Student: A tyrosine on one of this target's helices lies right against the binder. The target is 6,7-dimethyl-8-ribityllumazine synthase, a riboflavin pathway enzyme, from Bacteroidota.

Target sequence: MATALKNLNEYNTATFADMSDKKFGIVVAEWHKDITDALSNGAIETLLKHGAQKENIFRNTVPGSFELTLGAQFLAQHEEIDAVICIGVVIKGDTKHDDYINHAVANGLTNVSLKYNKPVAFGLVTTNNLEQALDRAGGKHGNKGVEAAAAVIHMLSF

Starting minibinder: SKQTFREAYDLVMSEIENADPDDFKSGDEIVEWIVEQGLVNPDDLTDDEIVAIHEAAVQLNMRMKQ

Here is the predicted structure of the unmutated complex.
């Protein structure tokens, strides 16, 4: 029953501040570029929907997901950047390398966020195959980049 | 015998130092390579220790490319 909420996935956007005076870094891994581009487009569209100005959104690429942490630091260290959104994809293989990458990135982004006292959103998609990743990049299950951008907007509205 | 953190760290750093730094296009490939080569025994170290070694290896590779 949805009588208490109009949309169960909906954040309470009535408290979201206008983003027109905010500057955003977006760090995108080149690994699986078609998917990461779709995720980053979702994030950018979400920022624009909430008032962010296109010229205040700074998109940079890094080689892979493991480099998202240093990429985030390069952007977050600039006083004018208010928040950073990190976008990456890891496809599970026969080994534990995906677990190690996810662990390193999650820990590293938390450290960057706390070091610079800025929201750093973690838009990493980890799936068993490319089709599942596409479903989370604007397909059947939404867009993880949109969710990451919404989280950043929420934290900046805090 | 059980692999220690120092033994794993020294082995990985030595192998990265001896590799062609341009063979790795990203840190993800370095992590995958370390796992594929079996340089670190996952039963002997914690995940935090293993990730610390991966981080050091990626940083060494970045310095070698400069």
């Amino acid at each position: 029953m949805a009588t208490a909420l109009k949309n169960l996935n909906e954040y309470n956007t009535a408290t979201f501040a206008d983003m027109s005076d905010k500057k955003f870094g977006i760090v995108v891994a080149e690994w699986h570029k078609d998917i990461t581009d779709a995720l980053s487009n979702g994030a950018i569209e979400t920022l624009l929907k909430h008032g962010a100005q296109k010229e205040n959104i700074f998109r940079n690429t890094v080689p892979g997901s493991f480099e998202l942490t240093l990429g985030a630091q390069f952007l977050a260290q600039h006083e004018e950047i208010d928040a950073v959104i990190c976008i990456g994809v890891v496809i599970k293989g026969d080994t534990k390398h995906d677990d190690y990458i996810n662990h390193a990135v999650a820990n590293g982004l938390t450290n960057v966020s706390l070091k610079y006292n800025k929201p750093v959103a973690f838009g990493l998609v980890t799936t068993n195959n490319l089709e599942q990743a596409l479903d989370r990049a604007g397909g059947k299950h939404g867009n993880k980049g949109v969710e990451a951008a919404a989280a950043v907007i929420h934290m900046l509205s805090f | 015998s059980k692999q220690t953190f120092r033994e794993a760290y020294d082995l990985v750093m030595s192998e990265i130092e001896n590799a062609d730094p341009d063979d790795f296009k990203s840190g993800d490939e370095i992590v995958e390579w370390i796992v594929e080569q079996g340089l670190v025994n996952p039963d002997d170290l914690t995940d935090d220790e293993i990730v610390a070694i991966h981080e050091a290896a990626v940083q060494l590779n970045m310095r070698m490319k400069q």

What surrounds that tyrosine?

Tutor: It is Y100, and it shares its helix with H97, I101, H103 and A104. Another target helix supplies S65, F66 and E67, while loops add W31, P63, G64 and T95. The binder meets this surface mainly with its second and third helices. All the structures and outcomes here are computed predictions, not measurements.

Student: What does D47I+H54A do, on the binder's third helix?

Tutor: It is predicted to improve binding. D47 only grazes the target's K96, Y100 and H103, whereas isoleucine packs against Y100 and H103. At position 54, histidine touches the target's F66 and Y100, and alanine keeps just F66. A hydrocarbon plausibly suits those rings better than a carboxylate, though either edit could be responsible. Both are carried forward in the running best.

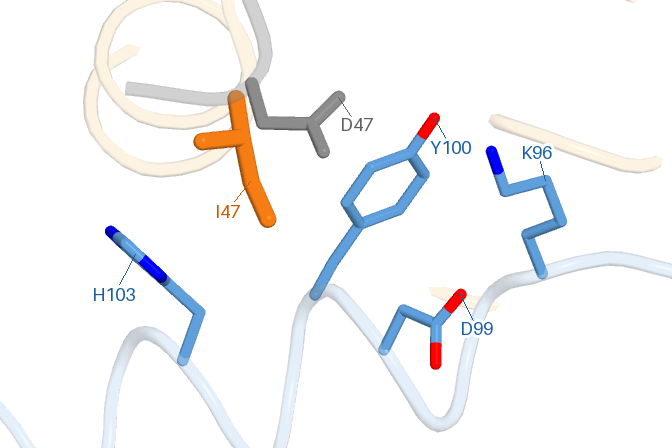
D47I beside the target's K96, D99, Y100 and H103, with the old side chain gray, the new one orange and target residues blue. Throughout, dashed lines are the polar contacts of just the one model drawn; some don't hold up in repeat predictions, and the text doesn't count them.

Student: What about D28K+I47Q?

Tutor: Computed binding goes down sharply, and no reliable pose emerges. In the running best, the binder's D28 lies against the target's G64, S65 and I101 and hydrogen bonds to the backbone of S65 and F66. Lysine cannot accept such bonds, which may matter more than removing the like charge near the target's E67. Glutamine also makes position 47 polar, so the blame cannot be divided. Neither edit is kept.

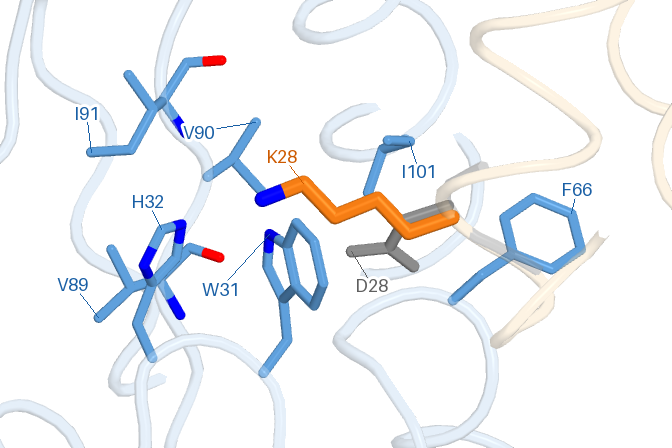
D28K laid onto the earlier design's pose, with target residues including W31, F66, V90 and I101.

Student: And E29D+A54L?

Tutor: Predicted binding is about the same, so the running best stands. Shortening E29, on the second helix, removes a faint contact with the target's W31. Leucine at 54 touches the target's Y100 where alanine touches F66, and the binder's V31 loses its contact with Y100. The extra bulk seems to rearrange the packing without adding to it.

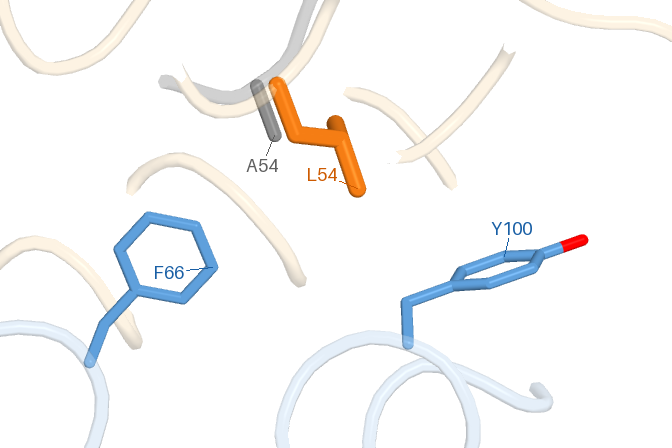
A54L with the target's F66 and Y100.

Student: K25Y puts a ring in the loop before the second helix. What follows?

Tutor: Expected affinity is essentially unchanged. Lysine just brushes the target's P63, while tyrosine packs on it and hydrogen bonds to the target's E30. Those contacts look useful but bring no evident gain, perhaps because they lie at the rim of the site. K25 stays.

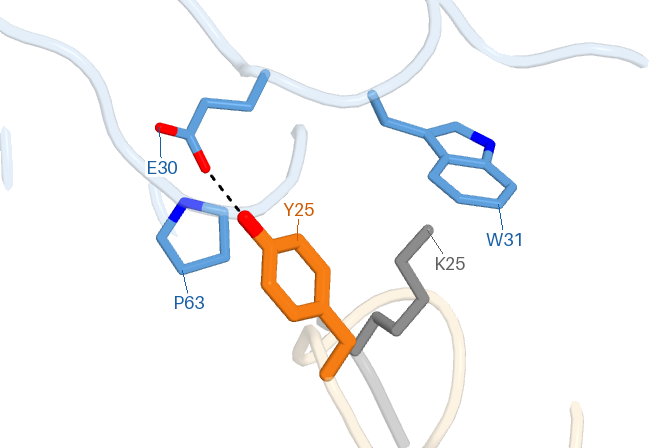
K25Y near the target's E30, W31 and P63.

Student: How does G27T fare?

Tutor: It is expected to be a much weaker binder, with no dependable placement on the target. G27 begins the second helix, and its backbone hydrogen bonds to the target's E67. That close approach may depend on having no side chain, or on the backbone angles glycine allows. The glycine is retained.

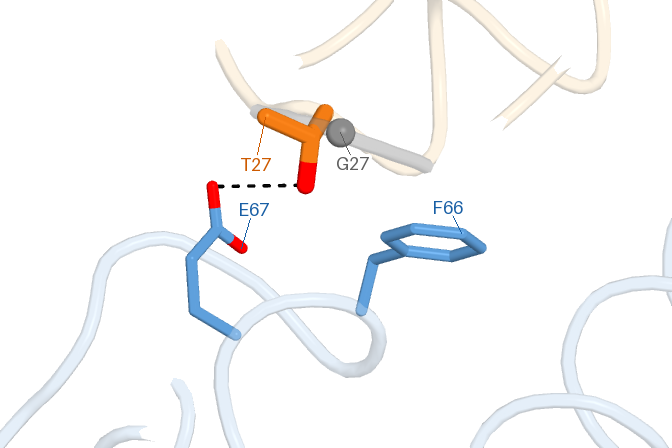
G27T beside the target's F66 and E67.

Student: What happens with E36N+I50Y?

Tutor: The pair is expected to reduce affinity and is dropped. Position 36, on the second helix, hardly reaches the target's T95 with either side chain. On the third helix, tyrosine at 50 packs against the target's Y100 as isoleucine does, but the binder's V51 loses its own contact with that ring. The larger residue may disturb its neighbor's fit, although E36N could contribute.

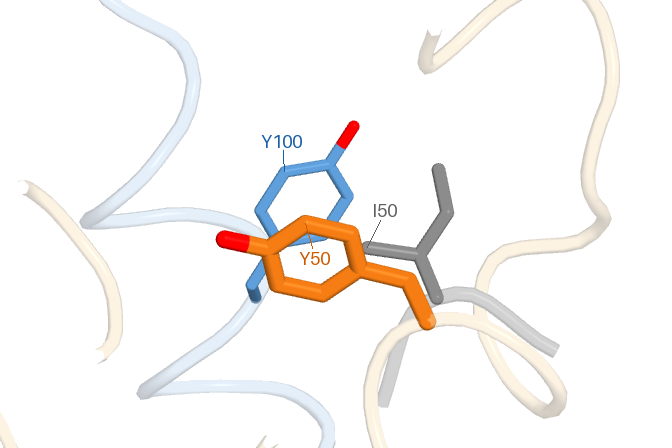
I50Y against the target's Y100.

Student: And A19Q+E29D?

Tutor: Computed binding holds level. Position 19 is in a binder loop and makes no lasting target contact as alanine or glutamine. Aspartate at 29 again gives up the light touch on the target's W31. Little changes at the interface, and the running best stays as it is.

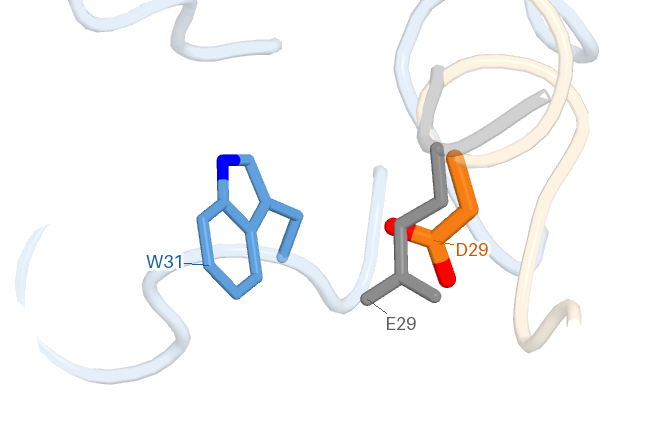
E29D near the target's W31.

Student: What does V35L do, on the second helix?

Tutor: It is predicted to improve binding greatly. In the running best, valine touches the target's T95 and Y100; leucine keeps both and also reaches H97. Elsewhere, the binder's E29 settles against the target's W31, while the binder's V31 loses Y100. This edit comes alone, so it earns the credit, probably because the longer nonpolar side chain fills the space beside the two rings more fully. L35 joins the running best.

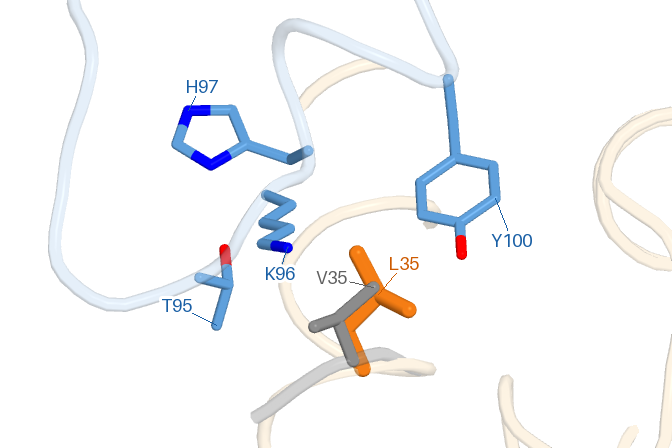
V35L among the target's T95, K96, H97 and Y100.

Student: What about V51K+V58F, both on the third helix?

Tutor: This variant is expected to be a far weaker binder, and its pose is uncertain. V51 normally rests on the target's Y100 and A104, and V58 on F66. Lysine brings length and charge to a nonpolar contact, while phenylalanine needs much more room than valine. Either could disrupt the fit, and both valines stay.

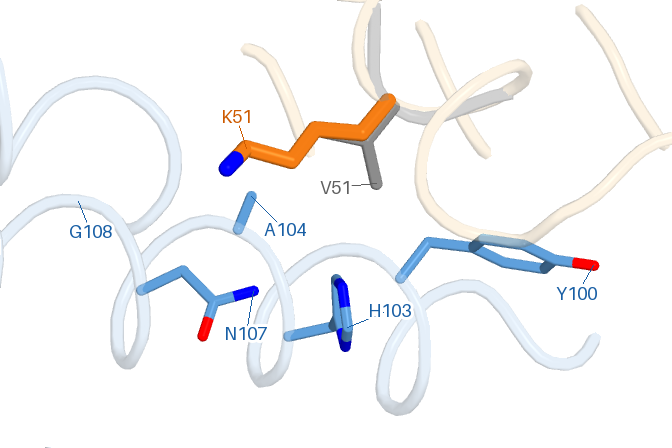
V51K laid onto the earlier design's pose, with target residues including Y100, H103 and A104.

Student: And V31Y+D48F?

Tutor: Computed binding falls steeply, again without a trustworthy pose. The binder's V31 nestles among the target's F66, H97 and I101, where tyrosine may be too large. D48, on the third helix, hydrogen bonds to the target's H103, which a phenylalanine side chain cannot do. The effects cannot be separated, and neither edit is carried forward.

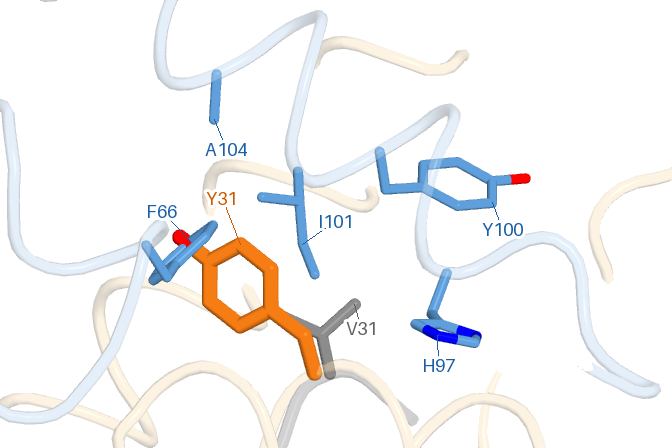
V31Y laid onto the earlier design's pose, among the target's F66, H97, Y100, I101 and A104.

Student: How does V51T+E55P compare?

Tutor: It is predicted to impair binding severely and is set aside. Threonine keeps the contacts with the target's Y100 and A104 and adds H103, while proline touches F66 as glutamate does. The contacts therefore don't explain the loss. Proline lacks the backbone NH needed within a helix, and threonine puts a hydroxyl against a nonpolar patch; either might be costly.

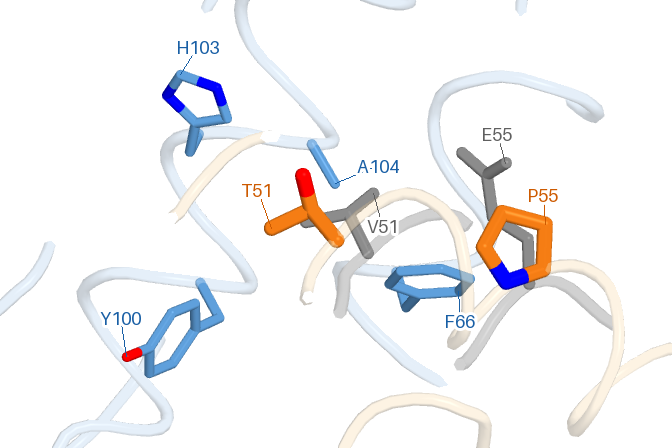
V51T+E55P with the target's F66, Y100, H103 and A104.

Student: What about K25R+E55D, which preserves both charges?

Tutor: Predicted affinity barely moves. Lysine at 25 now lies on the target's W31, as does arginine, and aspartate at 55 keeps the contact with F66. The binder's D28 gains a contact with W31, while A54 loses F66. Both positions seem to tolerate these similar residues, and the running best is unchanged.

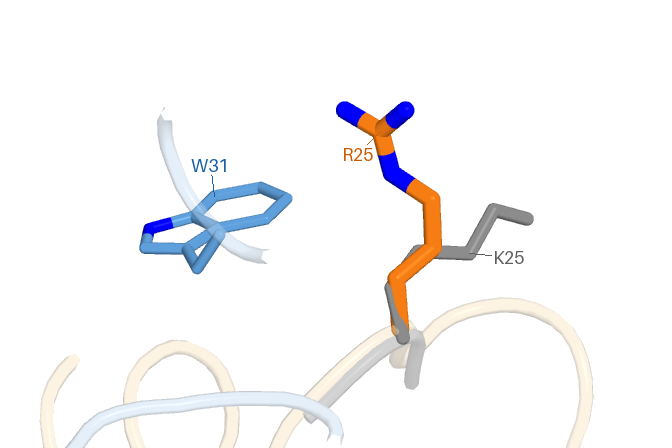
K25R beside the target's W31.

Student: And I47V+V51Q?

Tutor: They are expected to reduce affinity greatly, so neither is kept. Valine at 47 still touches the target's Y100 and H103, but glutamine at 51 keeps A104 and loses Y100. Every variant with a more polar residue at 51 has fared badly, suggesting that the spot prefers a compact hydrocarbon. Each carries a second edit, though, so this remains an inference.

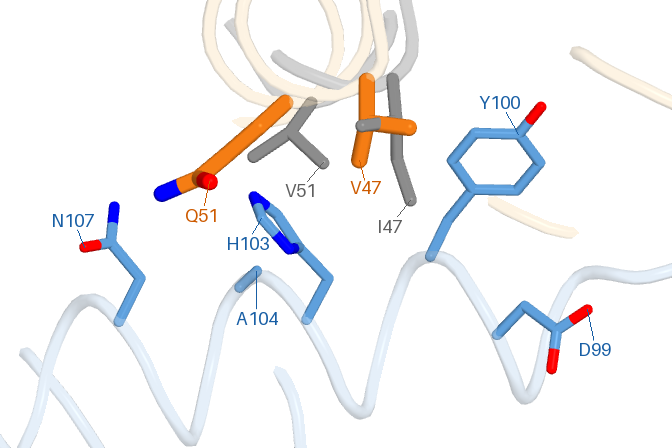
I47V+V51Q with target residues including Y100, H103 and A104.

Student: What comes of D28E+V58R?

Tutor: Computed binding goes down a long way. Glutamate at 28 hydrogen bonds to the target's H97 and packs on H97 and I101, but loses aspartate's bonds to the S65 and F66 backbone. Arginine at 58 trades packing on F66 for a salt bridge with the target's E67. The new polar contacts apparently fail to repay what is lost, and length may matter as much as charge at 28. D28 and V58 remain.

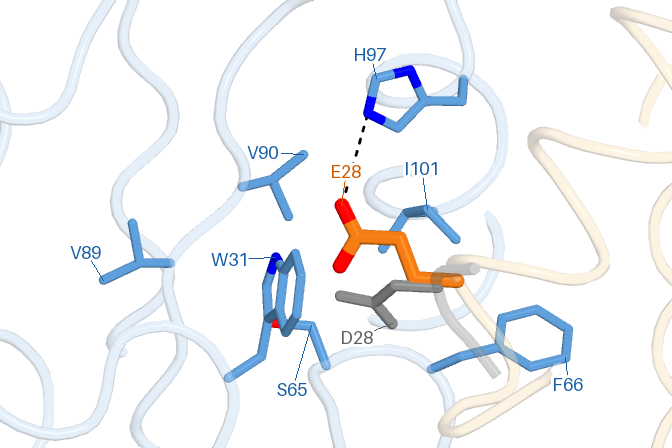
D28E with target residues including S65, F66, H97 and I101.

Student: What about E32M+P42E?

Tutor: This variant is expected to be a stronger binder. On the second helix, E32 touches the target's H97, while methionine reaches both H97 and W31, a reasonable setting for a flexible nonpolar chain. In the loop that follows, P42 only skims the target's Y100, whereas glutamate packs against it and forms a hydrogen bond. The binder's D28 also gains W31, and A54 loses F66. Either edit or both may help, and both enter the running best.

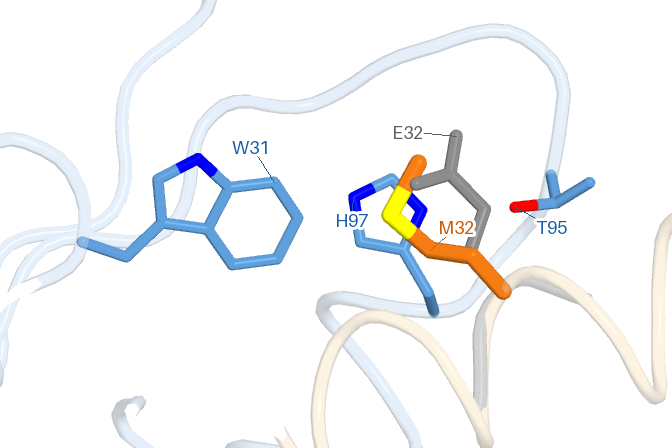
E32M among the target's W31, T95 and H97.

Student: How does G27F do?

Tutor: It is predicted to impair binding heavily. Phenylalanine keeps the backbone hydrogen bond to the target's E67 and packs on F66 and E67, but the binder's E55 loses its contact with F66. Taken with G27T, this suggests that a side chain here strains the backbone or crowds the interface, even when it makes contacts of its own. G27 stays.

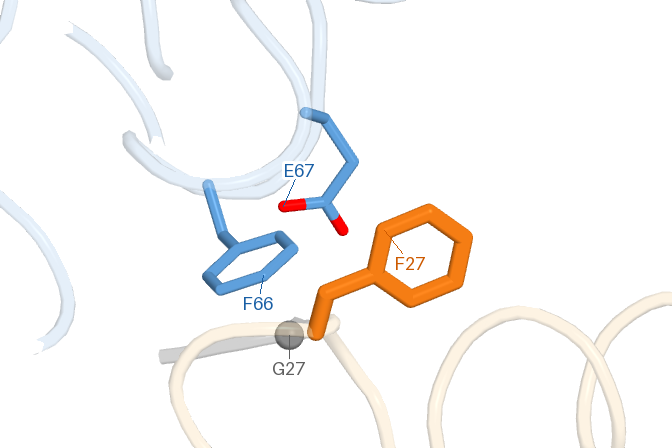
G27F against the target's F66 and E67.

Student: And E29N?

Tutor: Computed binding is about where it was. Glutamate packs on the target's W31, while asparagine scarcely meets it. The binder's K25 picks up a contact with that ring as D28 loses one. As with the E29D variants, position 29 appears to matter little, and the edit is not adopted.

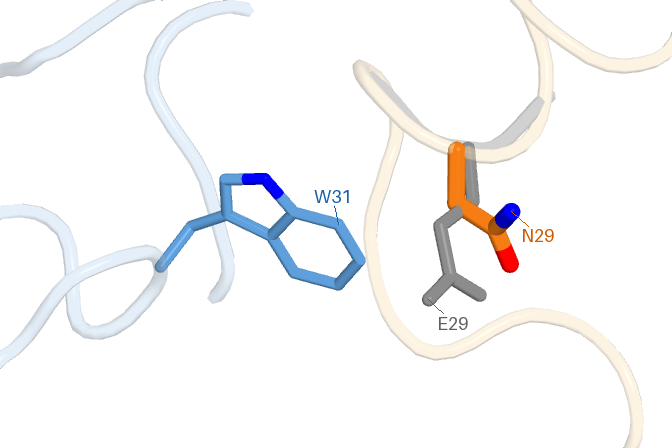
E29N beside the target's W31.

Student: Which design is best overall?

Tutor: The one carrying E32M+V35L+P42E+D47I+H54A. It is expected to be a much stronger binder than the starting design, and its interface is predicted with confidence.

Final sequence: SKQTFREAYDLVMSEIENADPDDFKSGDEIVMWILEQGLVNEDDLTIDEIVAIAEAAVQLNMRMKQ

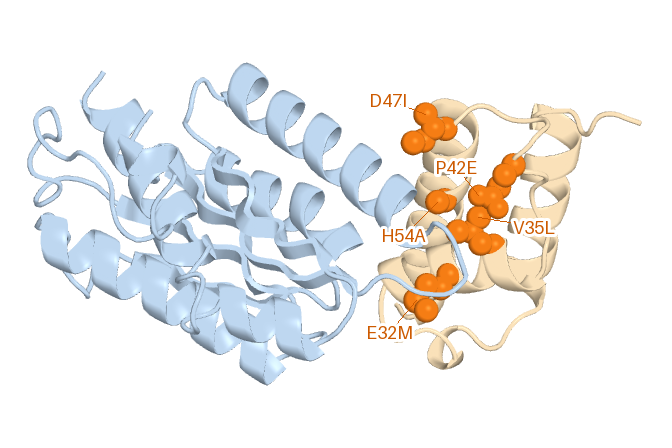
The final complex, with the target pale blue, the binder pale orange and side chains that differ from the start as orange spheres.

Student: So what does this target want from a binder?

Tutor: The predictions favor well-fitted nonpolar side chains around the target's Y100, H97 and F66. The clearest case is leucine at binder position 35, spanning T95, H97 and Y100. I47, I50 and V51 also pack around Y100, while V31 and V58 meet F66. Methionine at 32 and glutamate at 42 are favored as a pair, as are isoleucine at 47 and alanine at 54.

At the start of the second helix, the predictions favor glycine at 27, whose backbone bonds to the target's E67, and aspartate at 28, which bonds to the S65 and F66 backbone. D48 supplies a hydrogen bond to H103. Positions 19, 25 and 29 accept the substitutions tried with little computed effect.

The clearest thing to avoid is replacing G27. On evidence from paired edits, the predictions also argue against lengthening D28, bulky residues at 31, 50 or 58, polar ones at 51, a ring at 48 and proline at 55. Added contacts alone do not ensure better predicted binding, especially when they displace existing packing or backbone hydrogen bonds.